# Nanobody variants against a Pseudomonadota lipocalin-like domain-containing protein

Target: MGDLAVQASDLIGEWKLDDFIVHRENGEAFHWPGEQSGTLIYTASGYVSVAQNRQPLANPSPEDAQRVSNFYTGRWRLGEEAGVVYHTALQSNVPAVIGQTMRREVEKLPDGRLKLSGQGLKESVTLIWSRLG

Starting nanobody: EVQLVESGGGLVQPGRSLTLSCAASGSTFDFIFSGWYRQAPGKQRELVAAIFDGDLLYADSVKGRFTISRDNAKNSIYLQMNSLRPEDTALYYCARASVSNPGKLYWGQGTQVTVSS

Predicted structure:
Amino acid sequence: MGDLAVQASDLIGEWKLDDFIVHRENGEAFHWPGEQSGTLIYTASGYVSVAQNRQPLANPSPEDAQRVSNFYTGRWRLGEEAGVVYHTALQSNVPAVIGQTMRREVEKLPDGRLKLSGQGLKESVTLIWSRLG
Amino acid sequence: EVQLVESGGGLVQPGRSLTLSCAASGSTFDFIFSGWYRQAPGKQRELVAAIFDGDLLYADSVKGRFTISRDNAKNSIYLQMNSLRPEDTALYYCARASVSNPGKLYWGQGTQVTVSS
């Protein structure tokens, strides 16, 4: 039971992006091809920092075109629900989201990696993160 | 440049539904942010619902009643508003930011929604 519950100590630290997976409407799992990089940082004082870049695709769908970068910093907290973390943006390359709270489903994997998931309009995305250091 | 035009507002009784539409023209770029805002008299403008980078965002006061959607072929977003209440009365605005220039938020002119018995 404890292995399935995510606690703050499970998140705190620095993480590198391993995989970005789009779950298409048709059931296909699309792993982003080519170069990508990302850093996710959770601090004990309650700050989160997210930075990601991905190689653009040759003929992207509208959704894929917007997935080539994502940058924000802000505050984080665990939700009352199991496996939920909230990120409130304080800075972003998209000013319209400043002050808004984003919800992520979060799971610690048996190998120590972190799985974060978000539900988009017609597709969902899953990010897999490895602890740095 | 991008121009946004809202439609679908009106006067409705409490408990009824409306669908707002926002059509974008002048750009073929996909948007990294698409949102509906509202401003009631004497109140500050507030975000009602948005689509951002794999997230759907809703204000707590509308969760379960309002649904944002997008039709990329029509370059449009929608707000389905169900179970409308008098406190939903406001001028509703569409706002979007493009992938290529995410620091620029484009706004529509607004469409009035009035909920009264």

The target site spans a helix and loop around E63–N70, a largely nonpolar patch at V94–V97, strands bearing R54, M102 and R104, and the G120–L121 loop. The nanobody meets it mainly through CDR2, with help from CDR1, CDR3 and the framework. All structures and outcomes here are computed predictions, not measurements. Numbering is sequential along each chain and follows no antibody scheme. Every swap is made in the binder, starting from the working design, the best variant so far.

Trial 1. P102→L and G103→E alter CDR3, where the proline rests on target N93 and V94 and the glycine grazes N93 and P95. The modelled interaction gets weaker. The variant has no reliable pose, so contacts cannot explain the loss or separate the swaps.

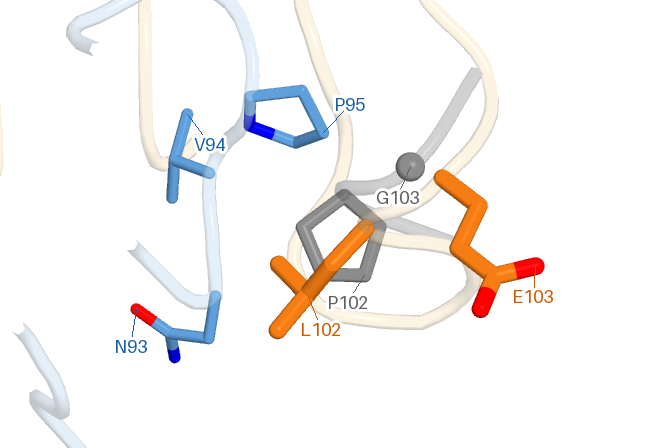
P102→L and G103→E beside target N93, V94 and P95, with old side chains gray, new ones orange and target residues blue. Only one of the repeated predictions is pictured each time, with dashes for its possible hydrogen bonds; some don't hold up in repeat predictions, and the text doesn't count them.

Trial 2. D30→S replaces a CDR1 aspartate that only brushes target P62 and A65. The variant is far superior by the score and becomes the working design. S30 makes a backbone hydrogen bond with target D64, and binder S100 bonds to the backbone of target E63, although binder P102 loses its packing. Removing a negative charge beside these acidic residues probably relieves repulsion.

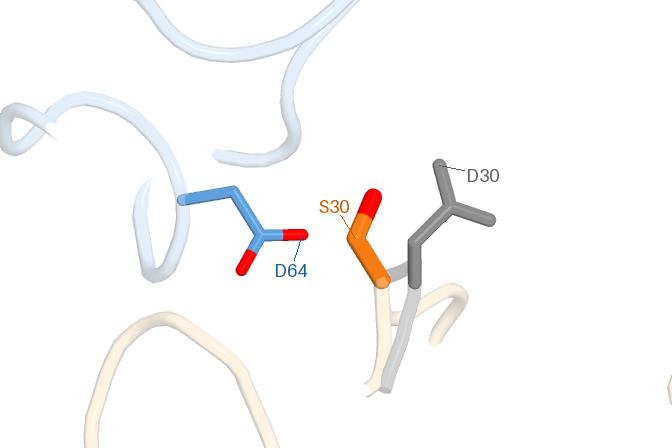
D30→S beside target D64, with the old binder laid onto the new pose.

Trial 3. L56→T shortens a CDR2 side chain lying against target L121. The modelled interaction gets much weaker. T56 hydrogen-bonds to the backbone of target Q119 but no longer packs against L121, and the bonds from binder S30 and S100 disappear. A small polar group seems a poor substitute for leucine's nonpolar surface.

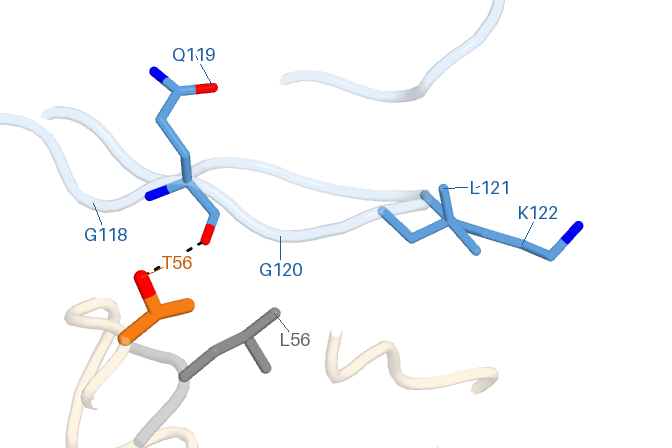
L56→T beside target residues G118 through K122.

Trial 4. F33→L in CDR1 accompanies F52→Y and G54→F in CDR2. F33 touches target A96 and V97, F52 lies against target N70, V94, V97 and M102, and G54 hardly reaches target V125. The modelled interaction gets stronger, and all three swaps carry forward. In a shifted pose, L33 meets target V94 and A96, while Y52 keeps both valines and hydrogen-bonds to N70. F54 settles among target F20, V22, R54, R67 and V125, its backbone bonding to that of G120. Filling this space plausibly helps, but no swap is tested alone.

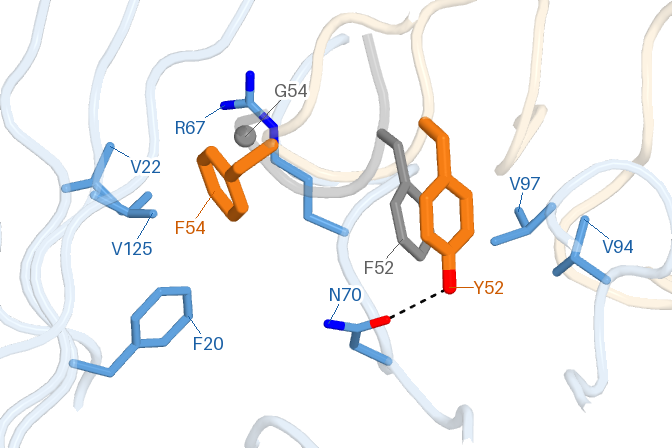
F52→Y and G54→F among target F20, V22, R67, N70, V94, V97 and V125.

Trial 5. D53→G and L56→Y change CDR2, where the aspartate forms a salt bridge with target R54 and the leucine covers target G120 and L121. By the score, the pair is far inferior. The pose moves, and G53 has no stable partner, while Y56 retains the loop contacts and bonds to the L121 backbone. The lost salt bridge is a likely cause, though tyrosine's bulk may contribute.

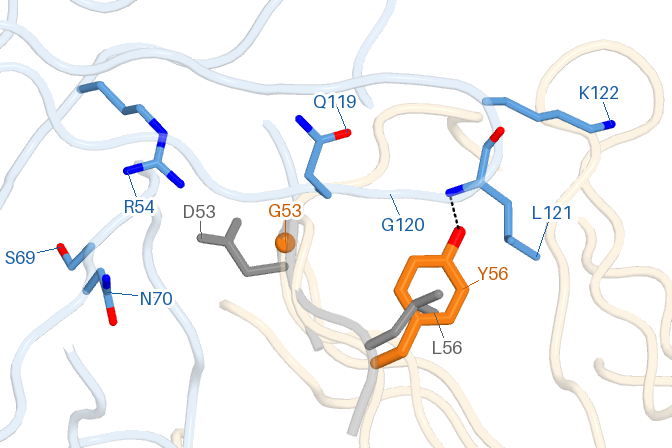
D53→G and L56→Y with target R54, N70 and Q119 through K122.

Trial 6. F31→S removes a CDR1 ring in marginal contact with target Q66. The modelled interaction is essentially unchanged, and the working design keeps F31. S31 makes no lasting contact, and contacts elsewhere are both gained and lost. The ring appears to add little to the interface.

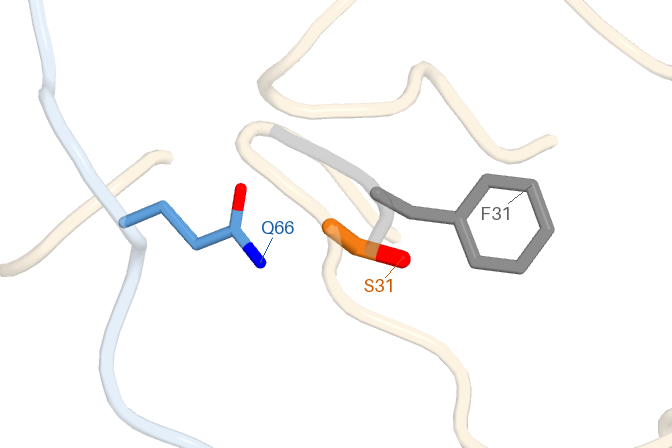
F31→S beside target Q66.

Trial 7. Y52→N is paired with P102→V. The tyrosine bonds to target N70 and leans on V94 and V97, while the proline now only skims target N93–P95. The result is far inferior by the score. No dependable pose emerges. Asparagine is probably too short and polar to replace the ring, although the valine's share is unknown.

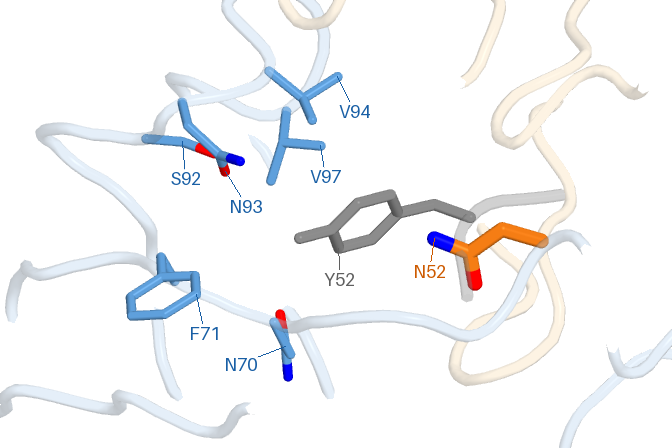
Y52→N near target N70, V94 and V97, with the variant laid onto the earlier design's pose.

Trial 8. Y52→S and F54→Y change both CDR2 rings, the first facing target N70, V94 and V97, the second target F20, V22, R54, R67 and V125. The modelled interaction weakens sharply, and the binder cannot be placed with confidence. Serine presumably gives up the valine packing, and a hydroxyl at position 54 may fit poorly, but these effects cannot be separated.

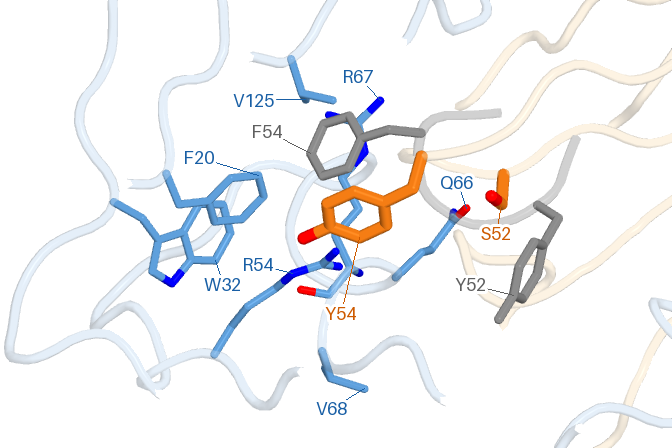
Y52→S and F54→Y near target F20, W32, R54, R67 and V125, with the variant laid onto the earlier design's pose.

Trial 9. F54→S removes the ring lodged by target F20 and V22, and G103→A adds a methyl where glycine grazes target N93 and P95. This variant is inferior by the score. S54 retains only target V125, while A103 packs against P95. The lost aromatic packing probably outweighs that small addition.

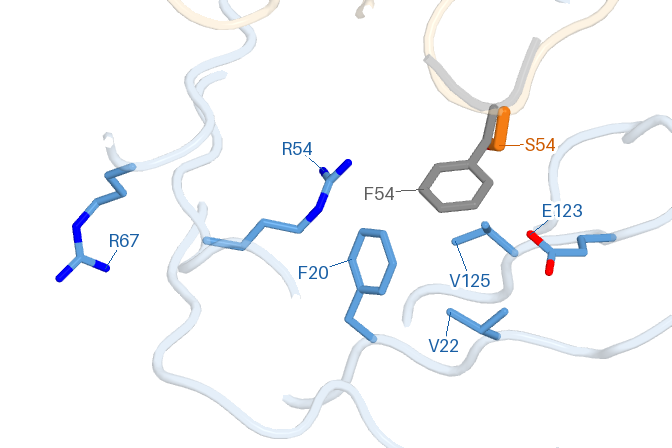
F54→S among target F20, V22, R54, R67, E123 and V125.

Trial 10. L33→F restores the starting residue where leucine touches target V94 and A96, and P102→L replaces the proline skimming target N93–P95. The modelled interaction gets stronger, and both swaps enter the working design. F33 covers target A96 and V97, and L102 packs against N93 and V94. Binder L56 gains a backbone bond with target Q119, and binder R70 a salt bridge with target E63. Fuller coverage of the nonpolar patch may explain the gain. P102→L also featured in trial 1, which casts suspicion on G103→E there, although the backgrounds differ.

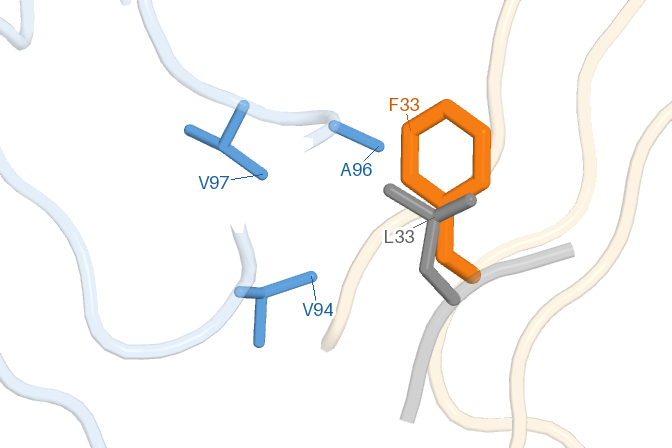
L33→F beside target V94, A96 and V97.

Trial 11. D53→I comes with F54→G. The aspartate pairs with target R54 and makes a backbone hydrogen bond to R67, and the ring sits among both arginines, F20, V22 and V125. The combination proves far inferior by the score. Its pose is uncertain, but removing the charge and the ring together likely deprives CDR2 of neighbouring anchors.

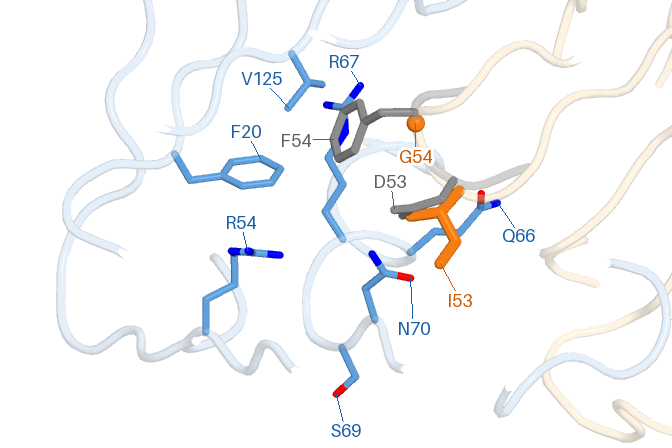
D53→I and F54→G with target F20, R54, Q66, R67 and V125.

Trial 12. L56→D puts a charge where leucine covers target G120 and L121 and shares a backbone bond with Q119. The modelled interaction gets weaker. D56 still touches the loop but lacks that bond, and binder I51 and R70 lose contact with target L121. As with threonine, a polar side chain seems ill suited to this nonpolar cluster.

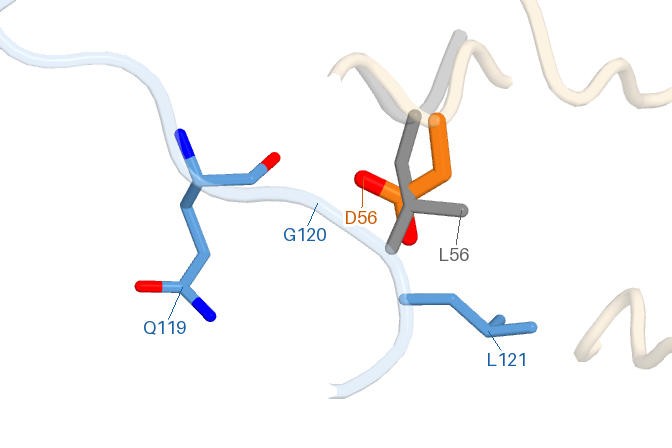
L56→D beside target Q119, G120 and L121.

Trial 13. D53→I alone replaces the aspartate that engages target R54 and R67. The swap is inferior by the score, though less so than in trial 11, consistent with a separate contribution from binder F54. I53 rests on target Q66, while F54 loses target V22, R67 and its backbone bond with G120. The salt bridge therefore seems also to help seat the adjacent ring.

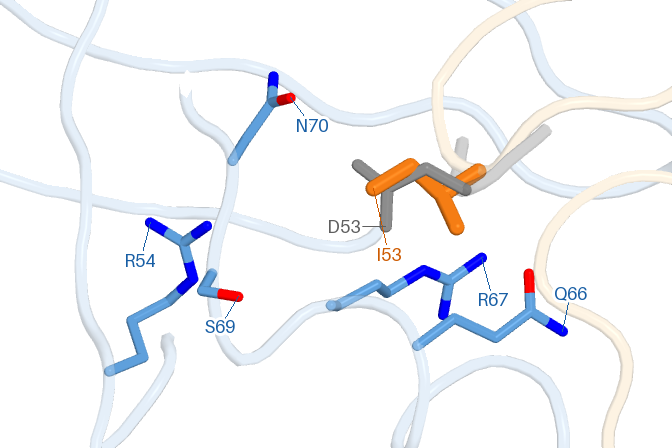
D53→I near target R54, Q66, R67, S69 and N70.

Trial 14. G103→N and L105→F enlarge two CDR3 residues, the first just reaching target P95 and the second resting on target A96. A weaker modelled interaction results. Both new residues keep the same partners, while binder L56 loses its backbone bond with target Q119. The local contacts do not explain the decline.

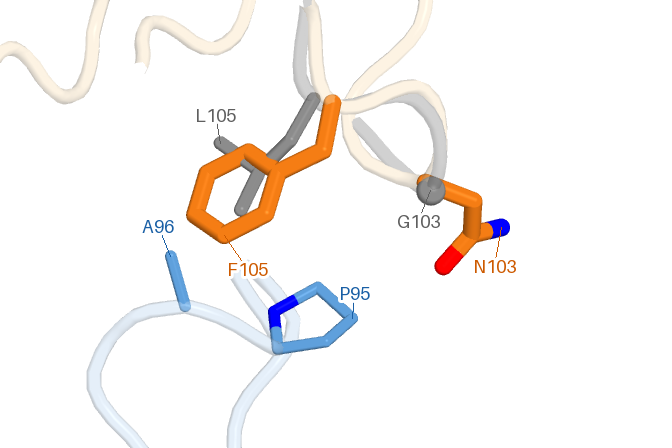
G103→N and L105→F beside target P95 and A96.

Trial 15. Y52→E substitutes an acid for the ring that bonds to target N70 and lies on V94 and V97. The modelled interaction gets far weaker, with no trustworthy pose. A carboxylate is probably costly to bury against the valines and cannot supply the ring's packing.

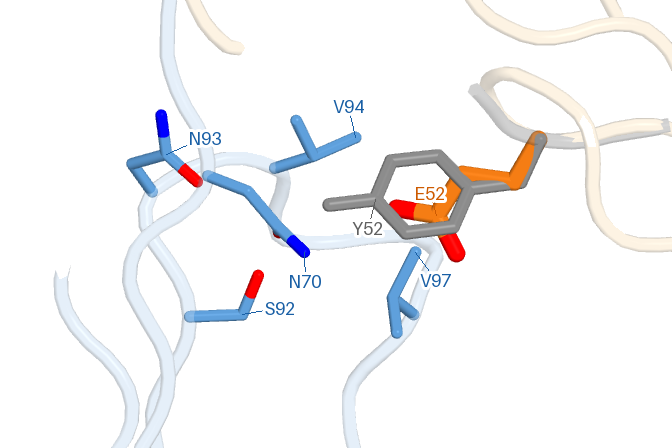
Y52→E near target N70, V94 and V97, with the variant laid onto the earlier design's pose.

The best design overall comes from trial 10 and is far superior to the start by the score. It carries D30→S, F52→Y, G54→F and P102→L, and its interface is predicted with confidence.

Final nanobody: EVQLVESGGGLVQPGRSLTLSCAASGSTFSFIFSGWYRQAPGKQRELVAAIYDFDLLYADSVKGRFTISRDNAKNSIYLQMNSLRPEDTALYYCARASVSNLGKLYWGQGTQVTVSS

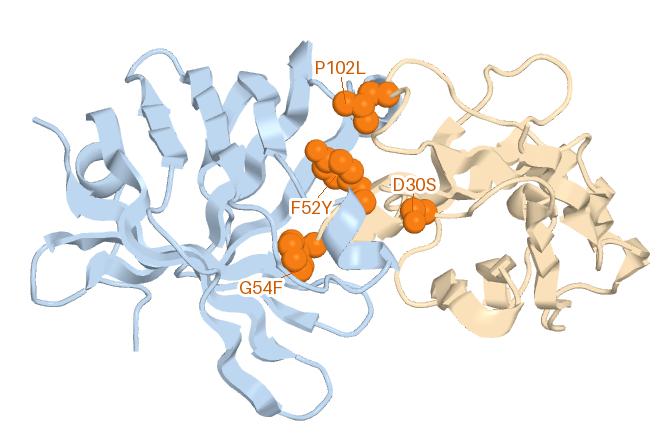
The final complex, with the target pale blue, the binder pale orange and side chains that differ from the start as orange spheres.

The predictions favor an interface centred on binder CDR2. They prefer tyrosine at 52 for target N70, V94 and V97, aspartate at 53 for target R54, phenylalanine at 54 for target F20, V22 and V125, and leucine at 56 for the target's G120–L121 loop. Around this core, they favor a small neutral residue at binder position 30, beside the acidic helix, and nonpolar F33 and L102, supported as a pair, over target N93–V97. Binder D55 and R70 form salt bridges with target R104 and E63 respectively but remain untested, while binder position 31 tolerates serine.

The predicted liabilities in the binder are an acid at 30, 52 or 56, threonine at 56, and loss of the aspartate at 53. Small residues at 52 or 54 and replacements for G103 also look best avoided, although that evidence comes only from combined swaps.